Q: Which surface of the target, an archaeal RNA-processing protein, does this 84-residue minibinder cover?
Target: MEELIKIPDDRIGVLIGPKGSVRAKIAKKGKCKIEIDSQYGEVFIEGEGEEFFRAVDVIKAIGRGFSPERAFKLFEHDYLLKIIDITDYTGKSKSTQKAKRGRVIGRKGLARTEIEKKTHALISVQGKTVAIIALPDEMNKAEEAVKMLLQGAKHDTVDRYLDGHGANKFEL
Starting binder: MRERRRKRRLVNEILRRFIIYAAVFKRAMKKKDVSLSDLLYLFKEMEEIAEEMAKVAGGDEDAERLHRAFREVLEEFREELRRR

The two are predicted to dock like this:
Amino acid sequence: MEELIKIPDDRIGVLIGPKGSVRAKIAKKGKCKIEIDSQYGEVFIEGEGEEFFRAVDVIKAIGRGFSPERAFKLFEHDYLLKIIDITDYTGKSKSTQKAKRGRVIGRKGLARTEIEKKTHALISVQGKTVAIIALPDEMNKAEEAVKMLLQGAKHDTVDRYLDGHGANKFEL
Amino acid sequence: MRERRRKRRLVNEILRRFIIYAAVFKRAMKKKDVSLSDLLYLFKEMEEIAEEMAKVAGGDEDAERLHRAFREVLEEFREELRRR
Repeated sequence: MEELIKIPDDRIGVLIGPKGSVRAKIAKKGKCKIEIDSQYGEVFIEGEGEEFFRAVDVIKAIGRGFSPERAFKLFEHDYLLKIIDITDYTGKSKSTQKAKRGRVIGRKGLARTEIEKKTHALISVQGKTVAIIALPDEMNKAEEAVKMLLQGAKHDTVDRYLDGHGANKFEL
Repeated sequence: MRERRRKRRLVNEILRRFIIYAAVFKRAMKKKDVSLSDLLYLFKEMEEIAEEMAKVAGGDEDAERLHRAFREVLEEFREELRRR
């Protein structure tokens, strides 16, 4: 199976890594062939099976701002990747997109860091996306917290959700 | 041409996501200590991915075939959930 993945030009160097080491490790773990056109941010990948599909997710995660070390969690069996498009919450306004991005990061990165601490998910904000790497139960909580922030919820409301999510929210 | 190629990439992406989630679900079903909430979350996510394929399927034979296959897999998983 052949795939073409586009990632931001300024992420290509991270994908290649020192002496090509990151690309080589992805190819080995994903049992795939990888060719990178650094001029256009195009990644051609060929392989098959679950490990290959996870390699595609690793490349996408690096493109969405994850370090290789964090992205490589996706080769571990139960980890999932979710990419949330900020424009789904803002329309086309760049000033609104910047504001919504800022809400997810929070002052000095505290909002993103607090979600990561309380859920153990890994979160990256890059361009118009919020990307999450997590186990299933972690993903559920982290995704909801991010969506609440993008929808305009106050940070203390999100903090209460993260602290009390196992409490009485799901009673009849 | 460009529309057909874009649709093909979208179908392939939806398929890839379903396969990963299904593999995670099957491994979780084999664990004795997995929480029911994890299984239900994974199942609900796979239902949403199948609906994405259904939205793309309109008139596309490959997408329609894949959507039917997803529903068959989901029905098998639903039955396994009922046995827990």

A: The binder's first helix lies across the target helix bearing Phe53, Val56 and Lys60, reaching Met1 and Glu3 on a strand and Asp78 in a loop. Its second helix covers the target's Pro136 to Glu143 and nearby Lys82. Every structure and binding effect here is a model's prediction, untested by experiment.

Q: Each round mutates the parent, the best binder so far. Is predicted binding better after E13R+R27K+L42E, or not?

A: Not. It's far worse, and the model cannot place the binder reliably. In the parent, Glu13 pairs with the target's Lys60, Arg27 with its Glu50 and Asp78, and Leu42 rests against its Pro136. Arg13 could repel Lys60, and Glu42 puts charge at a nonpolar contact, but the causes can't be separated.

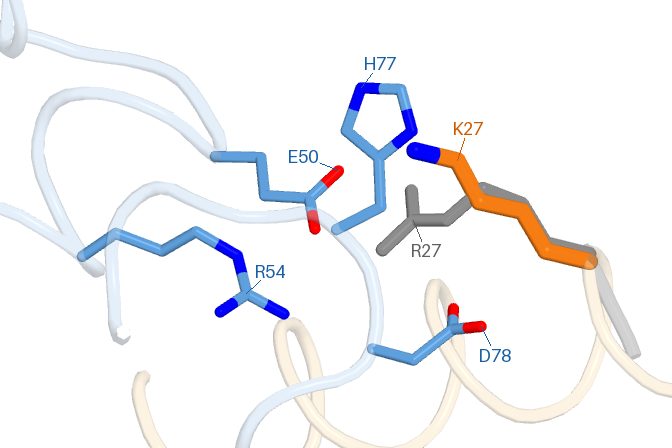
R27K, laid onto the parent's pose, near the target's Glu50, Arg54, His77 and Asp78, with the old side chain gray, the new one orange and target residues blue. Here and below, any dashes link polar atoms that lie close in one sampled model; only those that persist from model to model count as bonds in the text.

Q: Briefly: R16F+D38Y+Y41R and predicted binding?

A: Impairs it. Phe16 keeps the target's Phe53 and Val56 and adds Met1 and Phe52, but gives up Arg16's salt bridge to Glu3. Tyr38 adds the target's Pro136 to its Asp137 contact. Arg41 only grazes the surface, where Tyr41 lay against Pro136, Met139 and Asn140. The binder's Glu13 also loses Lys60. The losses plausibly outweigh the new packing.

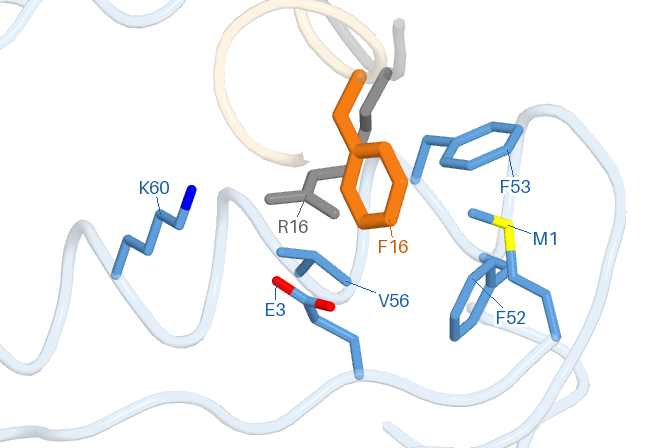
R16F with the target's Met1, Glu3, Phe52, Phe53, Val56 and Lys60.

Q: Sort N12F into one of three predicted bins: stronger binder, weaker binder, or no change.

A: Stronger binder, and it becomes the parent. Asn12, in the first helix, touches only the target's Met1. Phe12 reaches Met1, Glu3, Phe52, Phe53 and Val56, and the binder's Leu15 now meets Phe53 too. An aromatic ring probably covers this largely hydrophobic patch better than a small polar amide.

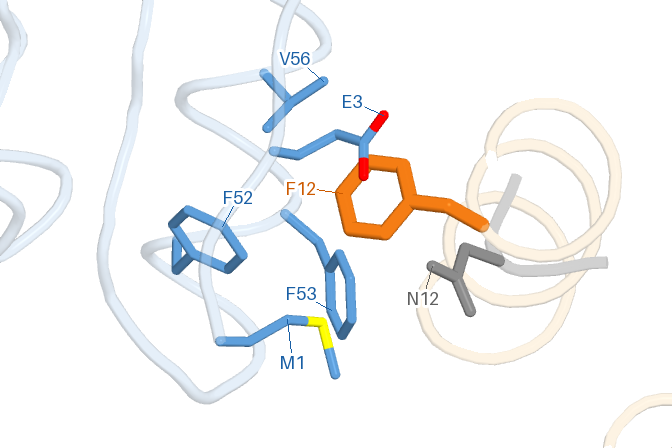
N12F with the target's Met1, Glu3, Phe52, Phe53 and Val56.

Q: I'm curious whether R9H+D38R+K44R is expected to hold the target more firmly than the parent does.

A: Yes, more firmly, so all three carry forward. His9 hydrogen-bonds to the target's Glu3, which Arg9 only brushed. In the second helix, Asp38 sat beside the target's like-charged Asp137, whereas Arg38 forms a salt bridge with it and leans on Pro136. Arg44 skims the target's Asn140 and Glu171, where Lys44 had no lasting contact. The hydrogen bond and relieved repulsion may both help, but neither is isolated.

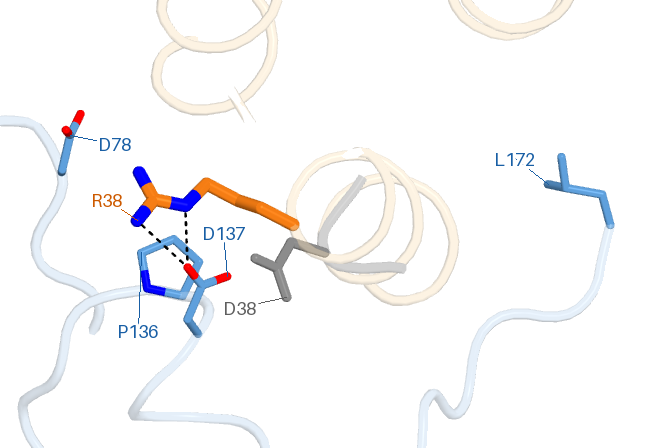
D38R with the target's Asp78, Pro136, Asp137 and Leu172.

Q: Is binding predicted to be better after K31Y, or not?

A: Not better; about the same, so the parent stays. The binder's Lys31, in a loop, pairs with the target's Asp78, while Tyr31 finds no lasting partner. That bridge appears dispensable, perhaps because the binder's Arg27 also engages Asp78.

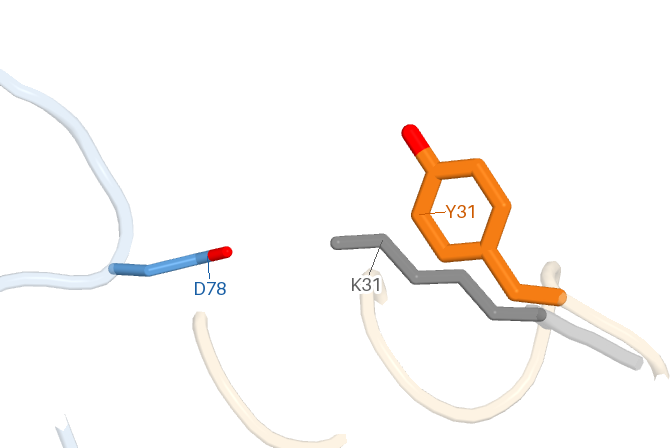
K31Y with the target's Asp78.

Q: Briefly: M29V and computed binding?

A: No real effect. Neither methionine nor valine at this first-helix position keeps contact with the target.

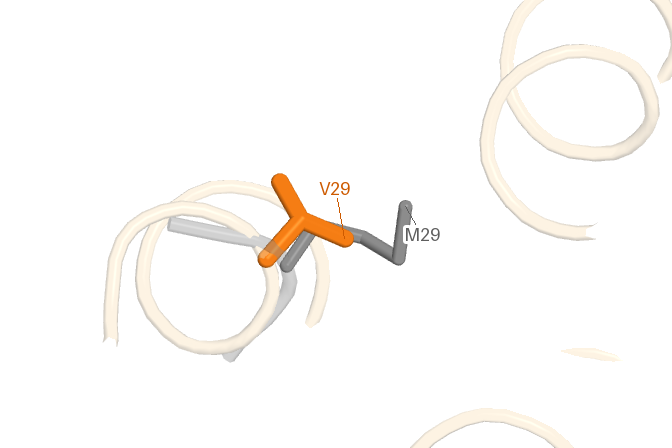
M29V, with no target residue close enough to draw.

Q: Which predicted bin takes E61A: stronger, weaker or no change?

A: No change to speak of. Position 61, in the binder's third helix, is off the interface with either residue. The binder's Arg27 loses a hydrogen bond to the backbone of the target's His77, at no apparent cost.

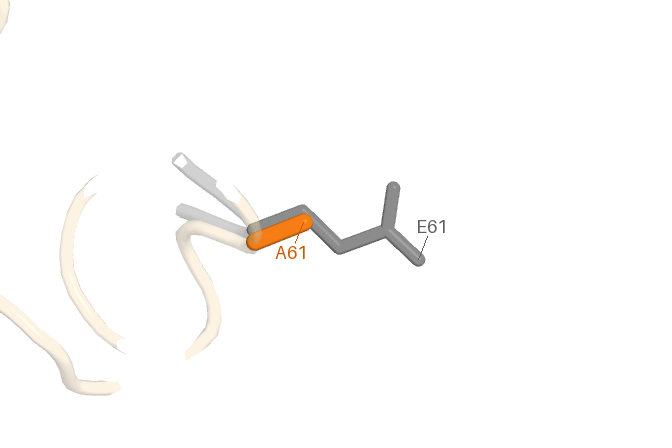
E61A, with no target residue near enough to show.

Q: Does L15H+I19G+R82A leave the target more firmly bound in the model?

A: No, about as firmly. His15 touches the target's Met1 and Phe53, as Leu15 does. Gly19 gives up most of Ile19's contact with Phe53, and the binder's position 82 makes no contact either way. Positions 15 and 19 seem to be a forgiving rim of the hydrophobic patch.

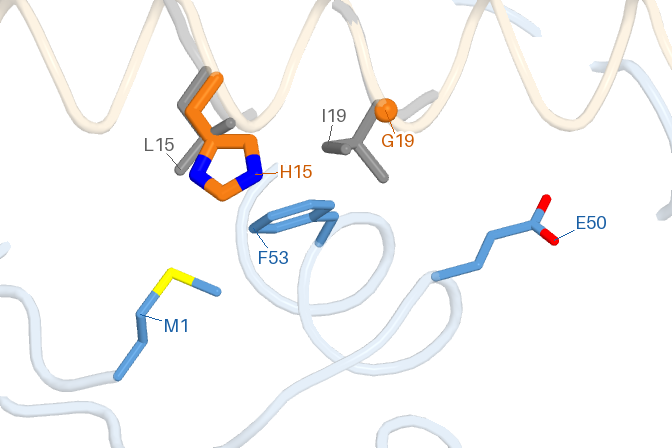
L15H and I19G with the target's Met1, Glu50 and Phe53.

Q: Is modelled binding better after I19V, or not?

A: Not better; essentially unchanged. Valine is one carbon smaller than isoleucine and still rests on the target's Phe53.

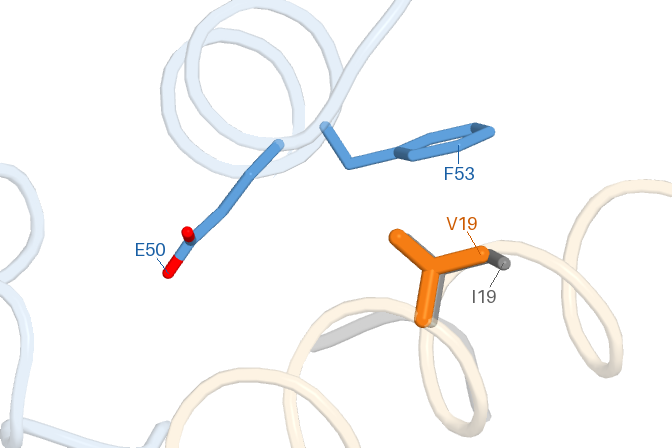
I19V with the target's Glu50 and Phe53.

Q: Briefly: S35T and expected binding?

A: Little or no effect. The binder's loop residue Ser35 just brushes the target's Asp137, and Thr35 makes no lasting contact, so there is little to lose.

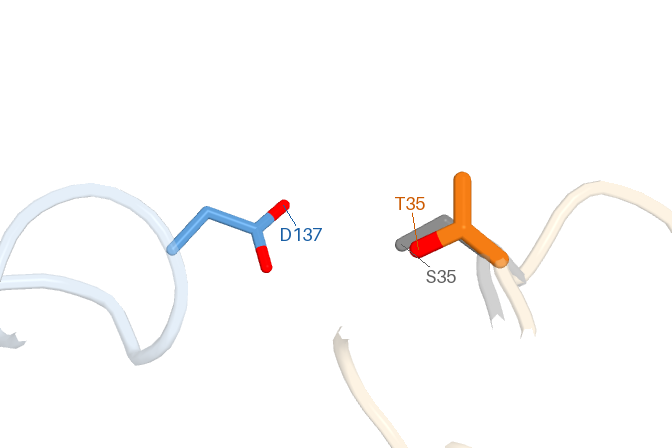
S35T with the target's Asp137.

Q: Sort R5E+K7E+I19G by prediction: stronger binder, weaker binder, or no change.

A: No appreciable change. The binder's positions 5 and 7 stay clear of the target before and after their charge reversals. Gly19 again nearly lets go of the target's Phe53, further suggesting that Ile19's packing contributes little.

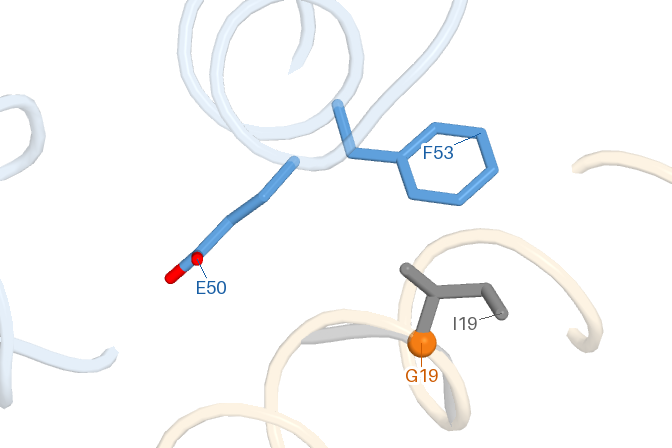
I19G with the target's Glu50 and Phe53.

Q: I'm curious whether R38M gives a firmer predicted hold than the parent has.

A: No, about as firm. Met38 lies against the target's Pro136 and Asp137 as Arg38 does, without the salt bridge. So that bridge looks unnecessary. If this position contributed to the earlier gain, packing or removing the aspartate is the likelier reason.

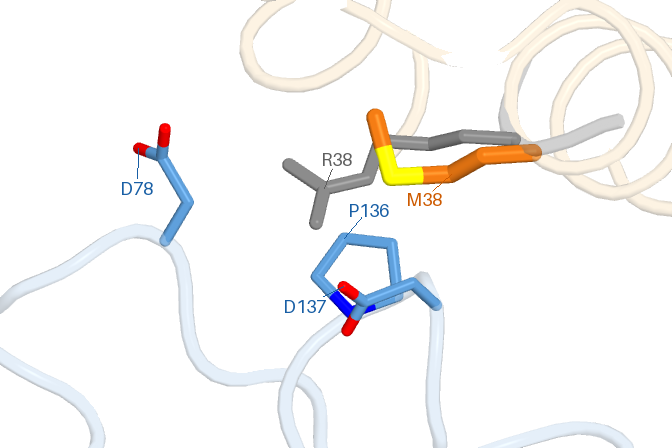
R38M with the target's Asp78, Pro136 and Asp137.

Q: Is binding computed to be better after E47V, or not?

A: Not better; much the same. Neither Glu47 nor Val47, in the binder's second helix, holds on to any target residue.

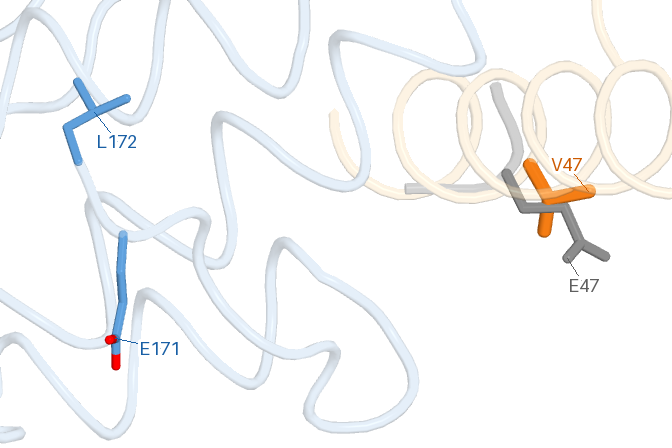
E47V with the target's Glu171 and Leu172.

Q: Briefly: F12I+Y21M+R78L and predicted binding?

A: Impairs it badly. Ile12 keeps only the target's Glu3, losing Phe12's contacts with Met1, Phe52, Phe53 and Val56. The binder's His9 loses its hydrogen bond, and its Arg38 slips off Pro136. Met21 touches the target's Leu80 as Tyr21 does, and the binder's position 78 makes no contact either way. Losing the ring is the likeliest cause, though it isn't tested alone.

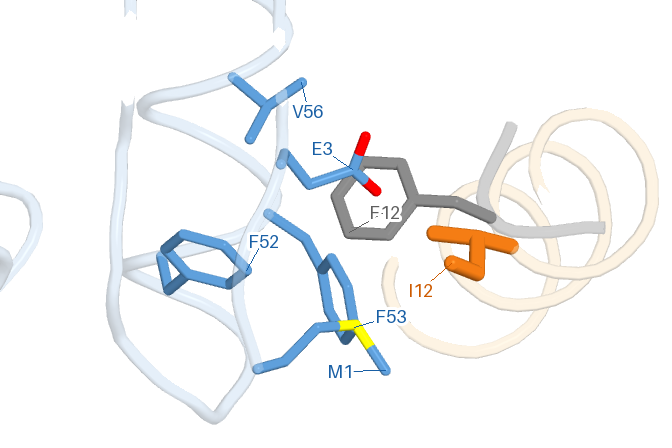
F12I with the target's Met1, Glu3, Phe52, Phe53 and Val56.

Q: Where does the prediction put F12Y+Y41H+F43M: stronger, weaker or no change?

A: Weaker, by a wide margin. Tyr12 leaves Phe12's hydrophobic patch and only grazes the target's Glu3, and the His9 hydrogen bond disappears again. His41 keeps the target's Asn140 but loses Tyr41's contact with Pro136, while position 43 has no contact before or after. A new hydrogen bond from the binder's Glu45 to Asn140 doesn't compensate. Tyr12's hydroxyl may fit the patch poorly, but the other mutations could share the blame.

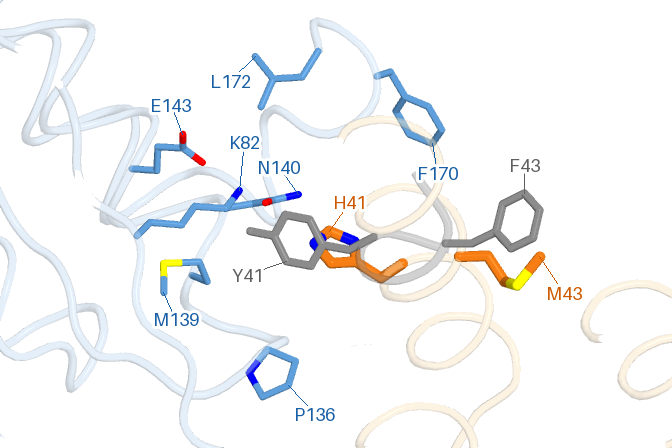
Y41H and F43M with the target's Lys82, Pro136, Met139, Asn140 and Glu143.

Q: Is the target expected to be bound more firmly with E47W?

A: No, about as firmly. Like the parent's glutamate, even bulky tryptophan finds no lasting target contact from this position.

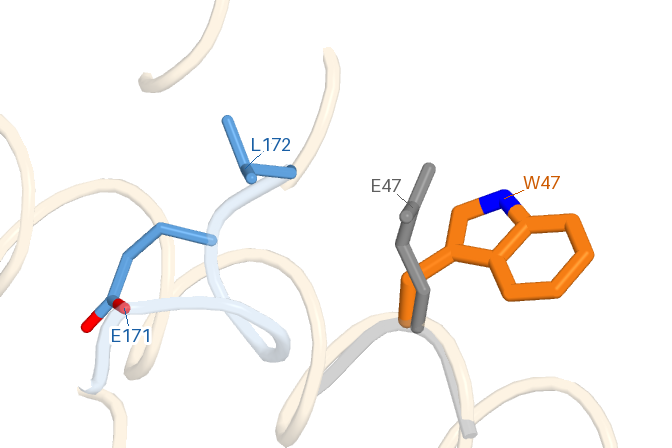
E47W with the target's Glu171 and Leu172.

Q: Is predicted binding better after K31E, or not?

A: Not better; about level. Glu31 turns the salt bridge with the target's Asp78 into a pairing of like charges. Together with K31Y, this suggests that charge matters little here, perhaps because water screens it.

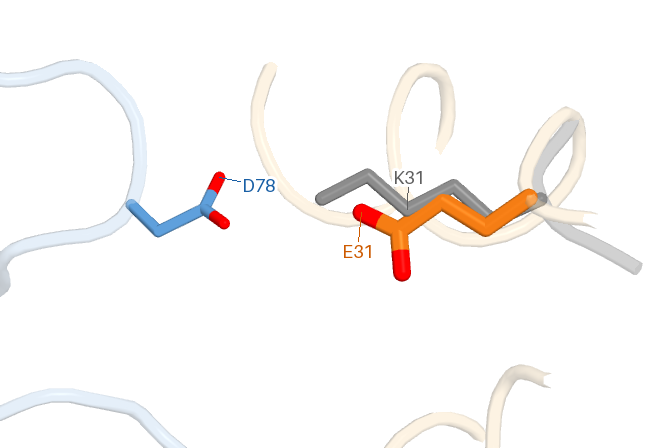
K31E with the target's Asp78.

Q: Briefly: E3P+L15H+R71E and modelled binding?

A: No clear effect. The binder's positions 3 and 71 are off the interface before and after. His15 keeps the target's Phe53 but this time lacks Leu15's contact with Met1, which again fits a tolerant position.

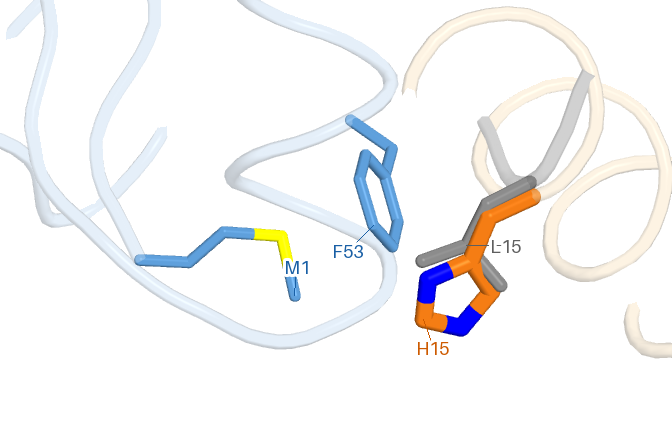
L15H with the target's Met1 and Phe53.

Q: Which design is best overall?

A: The parent from round four, carrying R9H+N12F+D38R+K44R. It is predicted to bind better than the starting design, with a confidently modelled interface.
Final binder: MRERRRKRHLVFEILRRFIIYAAVFKRAMKKKDVSLSRLLYLFREMEEIAEEMAKVAGGDEDAERLHRAFREVLEEFREELRRR

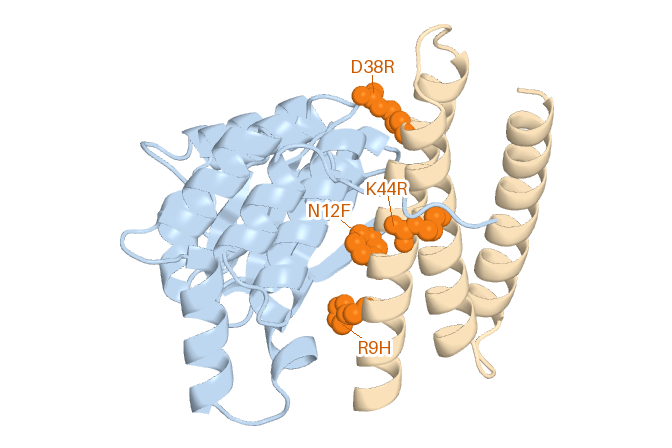
The final complex, with the target pale blue, the binder pale orange and side chains that differ from the start as orange spheres.

Q: What does this target want from a binder?

A: Most clearly, the predictions favor phenylalanine at binder position 12, covering the target's Met1, Phe52, Phe53 and Val56. The binder's Arg16 and Ile20 also lie on Phe53, with Leu15 and Ile19 as more tolerant neighbors. On the second helix, the favored design covers the target's Pro136 with Tyr41, Leu42 and a long side chain at 38, where arginine and methionine do about equally well.

Around that packing, it matches the target's charges: the binder's Arg8 and His9 meet Glu3, Glu13 meets Lys60, Arg16 meets Asp57, Arg27 meets Glu50 and Asp78, and Glu45 meets Lys82. These pairs aren't tested singly, and the bridges from positions 31 and 38 appear optional.

The predictions argue against isoleucine or tyrosine at 12, replacing Tyr41 or Arg16, and the combination E13R+R27K+L42E, although each warning comes from grouped mutations. Changing binder positions that don't reach the target, such as 29, 47 and 61, brings no predicted gain.